# A minibinder at the N-terminal surface of molybdenum cofactor cytidylyltransferase

The surface this minibinder covered on bacterial molybdenum cofactor cytidylyltransferase ran across the start of the target's chain. On one side lay a helix bearing leucines and lysines. In the middle were exposed backbone groups and a pair of serines, and on the other side was a loop carrying a lysine and an asparagine.

Target sequence: MLIEAVILAAGFSSRAKSYKMTLKVREKTVIERAIESMLNVSSRVIVVGGYKIEKLKPIINRYKNVELIFNENFQEGMFSSVKKGFSHIKGDSFFFMPGDYPLIDDKVCLKLLKHRENEIVIPTYNGKKGHPILMKSYLAKELLQSSKYSNLREFINTKKPIFIPVENEGILLDIDTMEDYKRILALS

Starting binder, 87 residues: DIVAAAKDPGVQRAVLDAVRELVEDARRRGDPVTEDVARDLLKIAQSLFASADRDDDDYELKRLFIEQILVRIRNVLREIAEEARRQ

The binder laid its fourth helix across this surface, with its third helix alongside. All complexes here were modeled, so every binding outcome is a prediction rather than a measurement. Each mutant was made from, and compared with, the best design so far, called the baseline. Edits always refer to binder residues.

## Beside the target's Lys64 and Asn65

Glu79Asn lowered predicted affinity. The glutamate, late in the fourth helix, had only grazed the target's Lys64, and the mutant could not be placed on the target with confidence. An acid can attract a lysine without close contact, so losing the charge may have mattered.

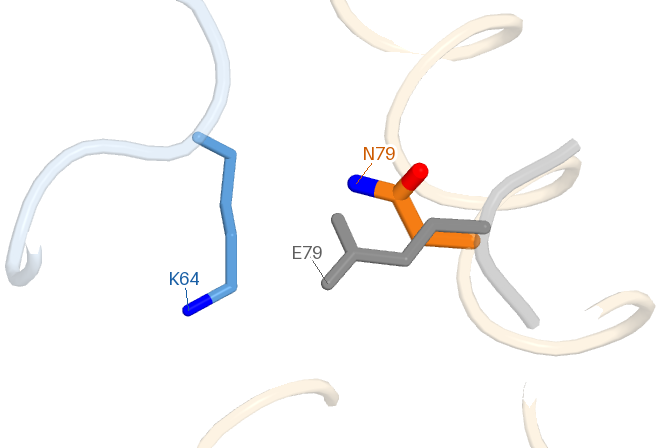
Glu79Asn near the target's Lys64, with the old side chain in gray, the new one in orange and the target in blue. Throughout, dashed lines are the polar contacts of just the one model drawn; the text follows the consensus of the predictions, so the two can differ.

Asn75Asp was disfavored by the calculation. One turn earlier on the helix, the asparagine had hydrogen-bonded to the target's Asn65, while the aspartate gave no reliable complex. The two are nearly the same shape, but aspartate is charged and lacks a side-chain hydrogen-bond donor, either of which could explain the result.

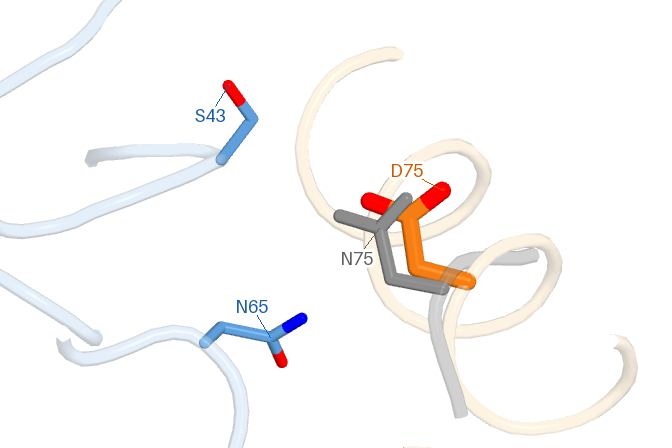
Asn75Asp beside the target's Ser43 and Asn65.

## The central backbone and its flanks

Leu64Tyr/Gln68Phe was predicted to impair binding. The binder's Leu64 had rested against the target's Met1, Leu113 and Arg116, while its Gln68 hydrogen-bonded to the backbone of target Met1 and Ile3. The mutant's placement was uncertain. Phenylalanine cannot make those bonds and tyrosine may have been too bulky, but their effects were not separated.

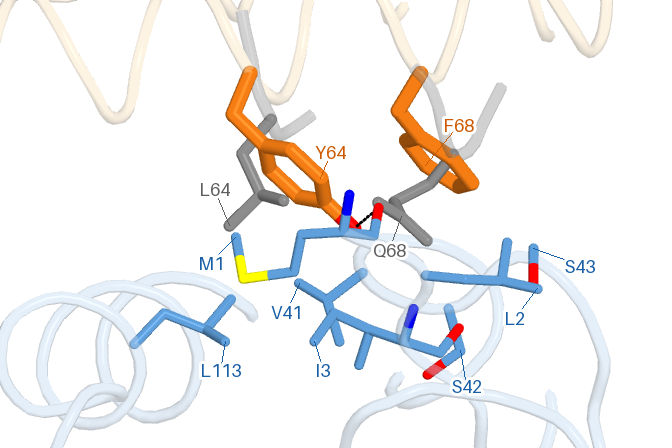
Leu64Tyr/Gln68Phe among target residues including Met1, Ile3, Ser42 and Leu113.

With Asp58Gln, predicted affinity was much lower. This aspartate sat in the loop between the binder's third and fourth helices, just brushing the target's Lys114, and no dependable complex emerged without it. Lost charge attraction or an altered loop shape is possible, but so light a contact does not explain so large a drop.

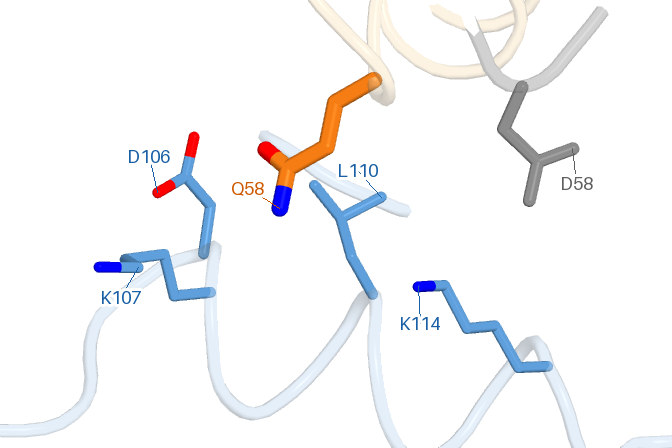
Asp58Gln, overlaid on the baseline pose, near the target's Asp106, Lys107, Leu110 and Lys114.

Gln68Ile/Arg72His was strongly disfavored by the calculation. Like Gln68, the binder's Arg72 had reached the target's backbone, hydrogen-bonding to Leu39 while lying against Ser43 and Asn65. The mutant found no convincing position, perhaps because isoleucine has no polar tip and histidine lacks arginine's reach.

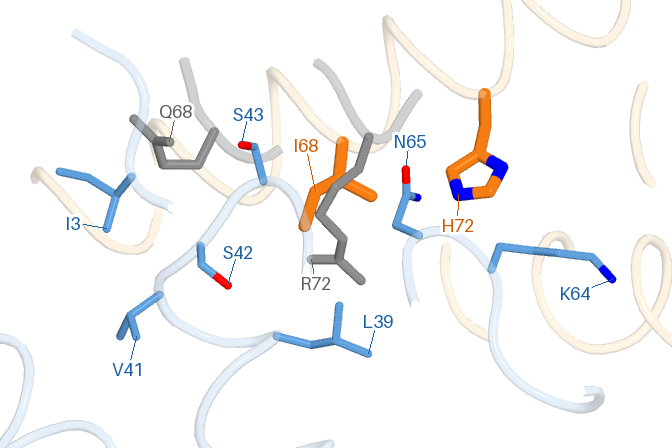
Gln68Ile/Arg72His on the baseline pose, with target residues including Ile3, Leu39, Ser43 and Asn65.

Val76Arg was predicted to impair binding severely. The valine had packed against the target's Lys64, whereas the arginine's contacts could not be established. A long, positive side chain beside that lysine plausibly brought both repulsion and crowding.

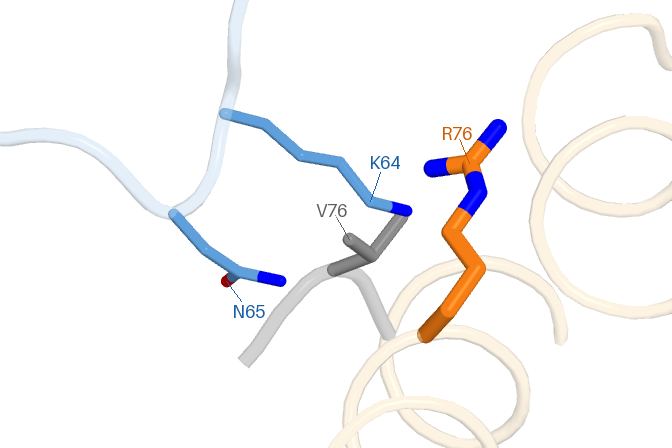
Val76Arg next to the target's Lys64 and Asn65.

For Asp36Tyr/Val71Trp, predicted affinity was lower. The binder's Asp36, on the third helix, had no steady partner, while its Val71 sat against the target's Leu2 and Ser43. The modeled complex became unreliable. Tryptophan may have overfilled the valine's space, though removing the acid could also have contributed.

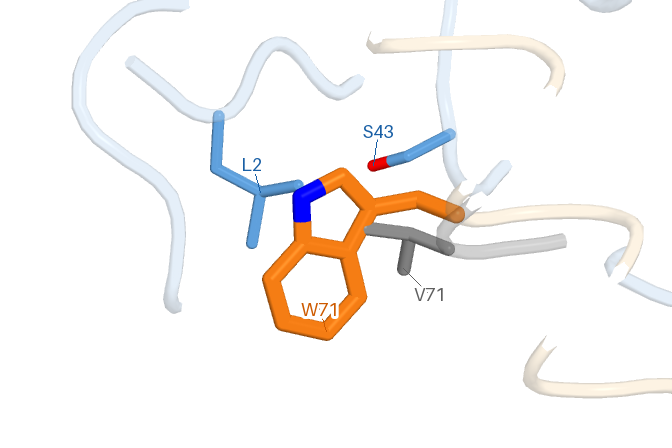
Val71Trp beside the target's Leu2 and Ser43.

The calculation strongly disfavored Leu64Phe. The leucine's packing against the target's Met1, Leu113 and Arg116 gave way to an uncertain arrangement. Because phenylalanine is also hydrophobic, shape seemed the likelier problem: a rigid ring may not fit where a branched chain did. The earlier tyrosine-containing mutant was consistent with that reading.

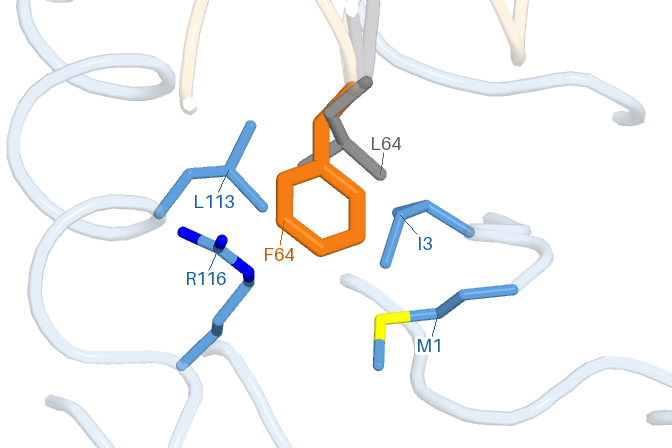
Leu64Phe among the target's Met1, Ile3, Leu113 and Arg116.

Ile44Trp/Phe65Ser gave a much lower predicted affinity. The binder's Phe65 had covered the target's Asn40, Val41 and Leu110, while its Ile44, on the third helix, scarcely reached target Asn65. No trustworthy pose remained. Serine probably left a hydrophobic patch uncovered, but the added tryptophan could have been costly too.

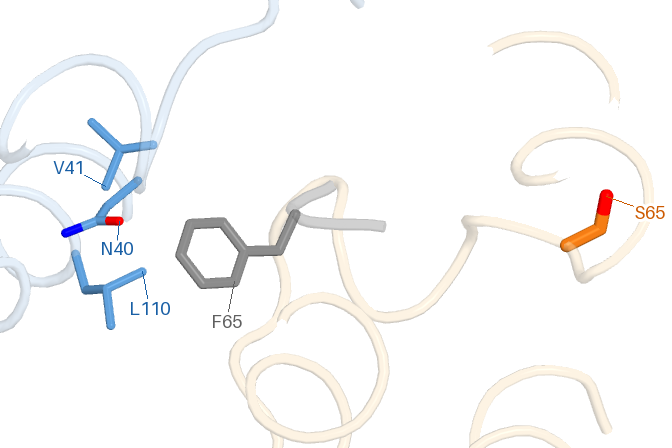
Phe65Ser, overlaid on the baseline pose, facing the target's Asn40, Val41 and Leu110.

Arg72Asp was predicted to impair binding greatly. The arginine had hydrogen-bonded to the backbone of the target's Leu39, and the mutant could not be positioned reliably. Aspartate is short and has no side-chain donor for a backbone carbonyl, so it probably gave up both that bond and the surrounding packing.

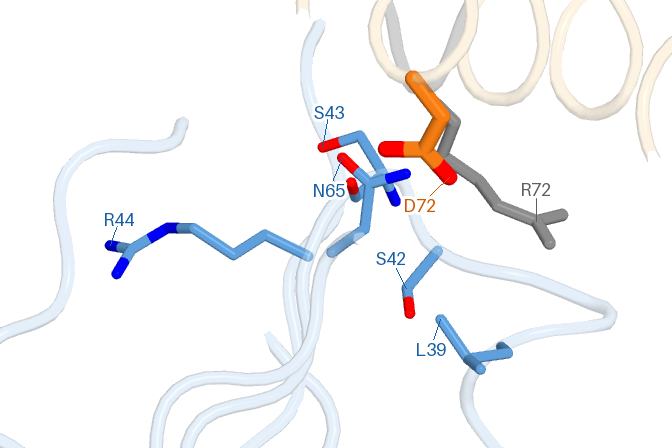
Arg72Asp on the baseline pose, near the target's Leu39, Ser42, Ser43, Arg44 and Asn65.

Arg72Val/Glu79Trp was heavily disfavored by the calculation. The new contacts were unresolved, but valine could hardly replace the arginine's bond to target Leu39, and tryptophan removed the acid near target Lys64. Both positions had fared poorly when edited alone, so either could have contributed. The starting design was still the baseline.

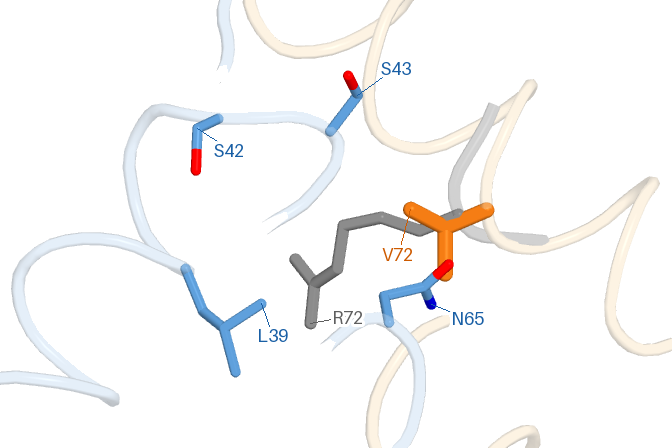
Arg72Val on the baseline pose, with the target's Leu39, Ser42, Ser43 and Asn65.

## The third helix against the target's Lys64

Val37Leu raised predicted affinity. Both side chains packed against the target's Lys64, but in the mutant the binder's Asp36 gained a salt bridge to that lysine. The binder's Arg72 also added a hydrogen bond to the backbone of target Ser42, while its Gln68 lost contact with target Leu2. The longer leucine may have subtly changed how the helices sat. This mutant became the baseline.

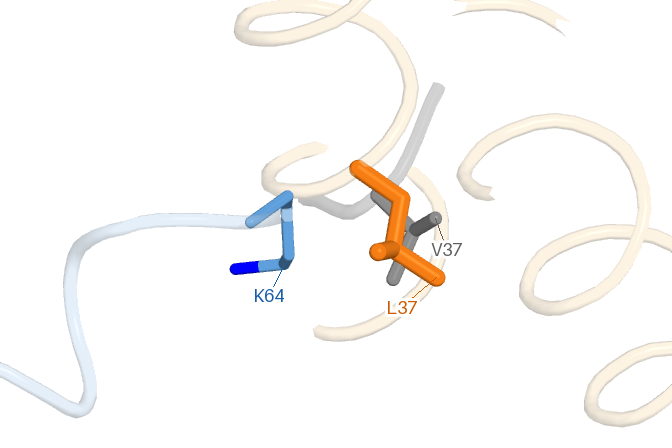
Val37Leu against the target's Lys64.

## Around the target's Leu110 and N-terminus

With Arg54His/Phe65Asp, predicted affinity fell sharply. In the baseline, the binder's loop residue Arg54 formed a salt bridge with target Asp106, and its Phe65 lay on target Val41 and Leu110. The mutant had no well-defined placement. Mostly neutral histidine would weaken the bridge, and aspartate would put a charge against hydrophobic side chains.

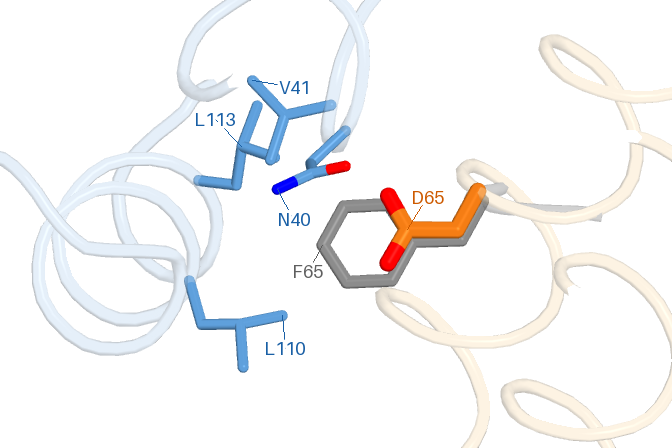
Phe65Asp, overlaid on the baseline pose, with the target's Asn40, Val41, Leu110 and Leu113.

Leu61Val/Leu64Met was strongly disfavored by the calculation. The binder's Leu61 had nestled against the target's Leu110, Leu113 and Lys114, and its Leu64 against target Met1, Ile3 and Arg116. Although both replacements were hydrophobic, the complex became uncertain, suggesting that length and shape mattered at one or both sites.

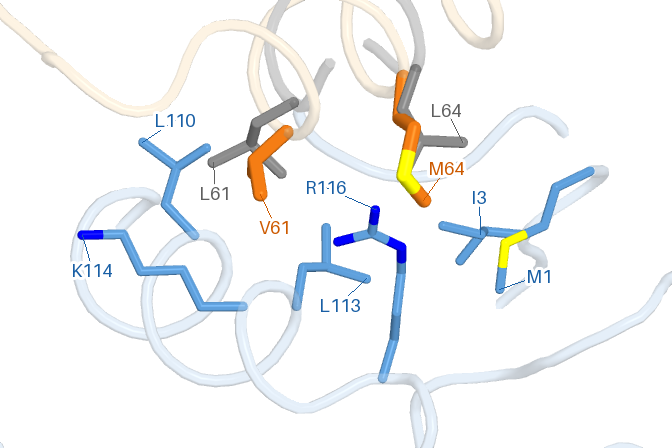
Leu61Val/Leu64Met among the target's Met1, Ile3, Leu110, Leu113, Lys114 and Arg116.

Glu67Met/Gln68Ser was predicted to impair binding substantially. The binder's Glu67 had only skimmed the target's Met1, whereas its Gln68 bonded to the backbone of target Met1 and Ile3. The mutant's contacts could not be assigned. Serine is polar but probably too short to span those groups, although the methionine's share was unknown.

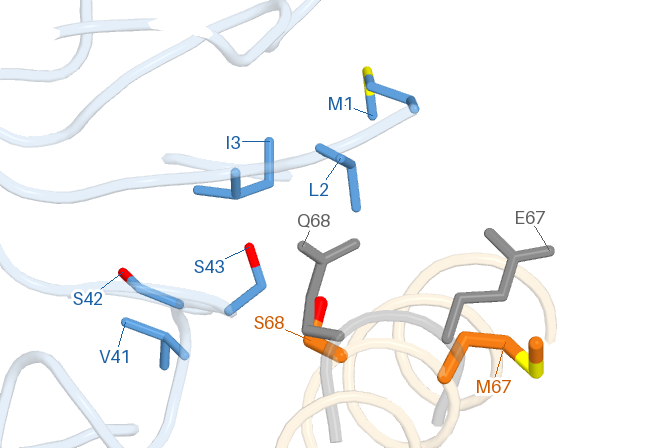
Glu67Met/Gln68Ser near target residues Met1 to Ile3 and Val41 to Ser43.

Asp56Val was favored by the calculation. The loop aspartate had no consistent target contact, and the valine made only a glancing one with target Leu110. A nonpolar residue may have suited the edge of that patch, but the contacts explained little. The edit joined Val37Leu in the baseline.

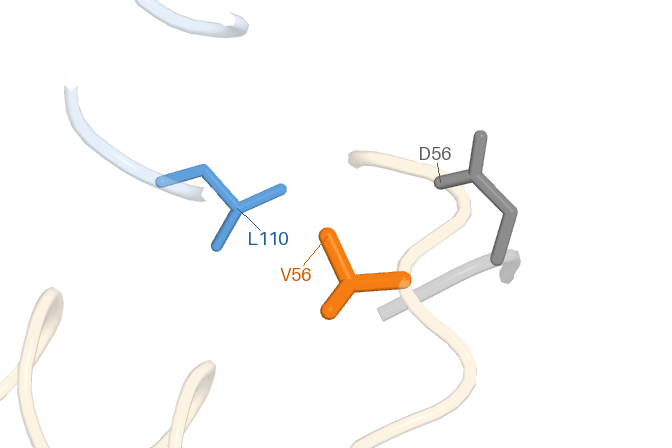
Asp56Val near the target's Leu110.

With Ser51Phe/Phe65Val, predicted affinity was much higher. On the binder's third helix, Ser51 had lacked a steady partner, whereas Phe51 packed against the target's Leu110. On its fourth, Phe65 had rested on target Val41, Leu110 and Leu113, which Val65 touched only lightly. The binder's Gln68 also regained contact with target Leu2.

In effect, an aromatic ring moved from one helix to the other. Valine may have made room for it while keeping the site nonpolar, unlike the earlier serine and aspartate. Neither edit was tested alone, and both were carried into the baseline.

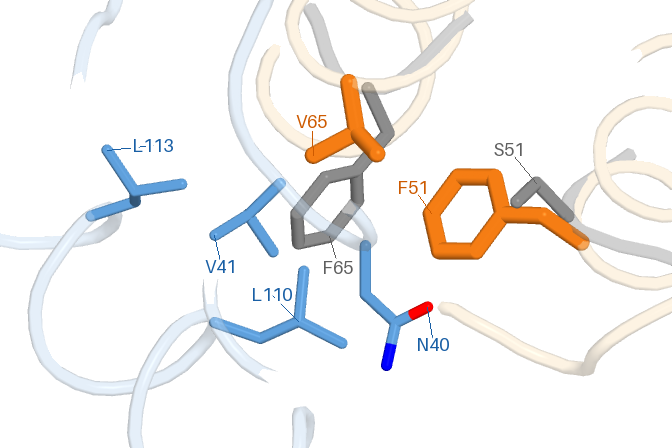
Ser51Phe/Phe65Val facing the target's Asn40, Val41, Leu110 and Leu113.

Ile69His left predicted affinity essentially unchanged. Histidine packed against the target's Asn40, which the fourth-helix isoleucine had only brushed. However, the binder's Asp40 lost its salt bridge to target Lys64, and its Arg72 lost the bond to the backbone of target Ser42. The gain and losses may have canceled, and the baseline kept isoleucine.

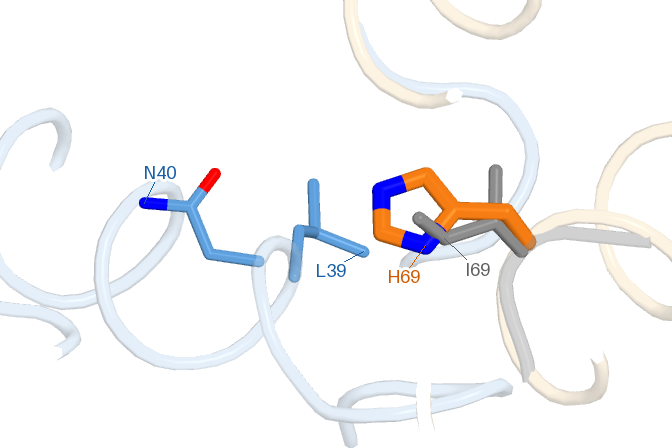
Ile69His beside the target's Leu39 and Asn40.

## The whole interface

The best design carried Val37Leu/Ser51Phe/Asp56Val/Phe65Val. Its predicted affinity was far higher than the starting design's, and its interface was modeled with confidence.

Final sequence: DIVAAAKDPGVQRAVLDAVRELVEDARRRGDPVTEDLARDLLKIAQSLFAFADRDVDDYELKRLVIEQILVRIRNVLREIAEEARRQ

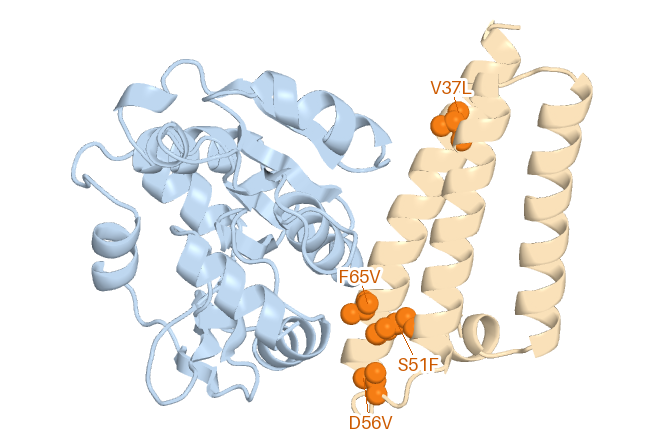
The final complex, with the target in pale blue, the binder in pale orange and side chains that differ from the start as orange spheres.

At the center, the predictions favored long polar side chains that reached the target's backbone: binder Gln68 for target Met1 and Ile3, and binder Arg72 for target Leu39 and Ser42. Around them, they favored aliphatic packing from the binder's Leu61, Leu64 and Val71. The target's Leu110 was best covered by binder Phe51 paired with Val65, with Val56 nearby and Arg54 bridging to target Asp106.

At the other end, the preferred design surrounded the target's Lys64 with nonpolar Leu37 and Val76 and acidic Asp36 and Asp40, and offered neutral Asn75 to the target's Asn65. It also kept the binder's outlying acids, Asp58 and Glu79.

The predictions argued against an aromatic ring at binder position 64, an acid at 72 or 75, and arginine at 76. On the less direct evidence of paired edits, they also discouraged replacing Gln68, shortening Leu61, enlarging Val71 or making position 65 polar.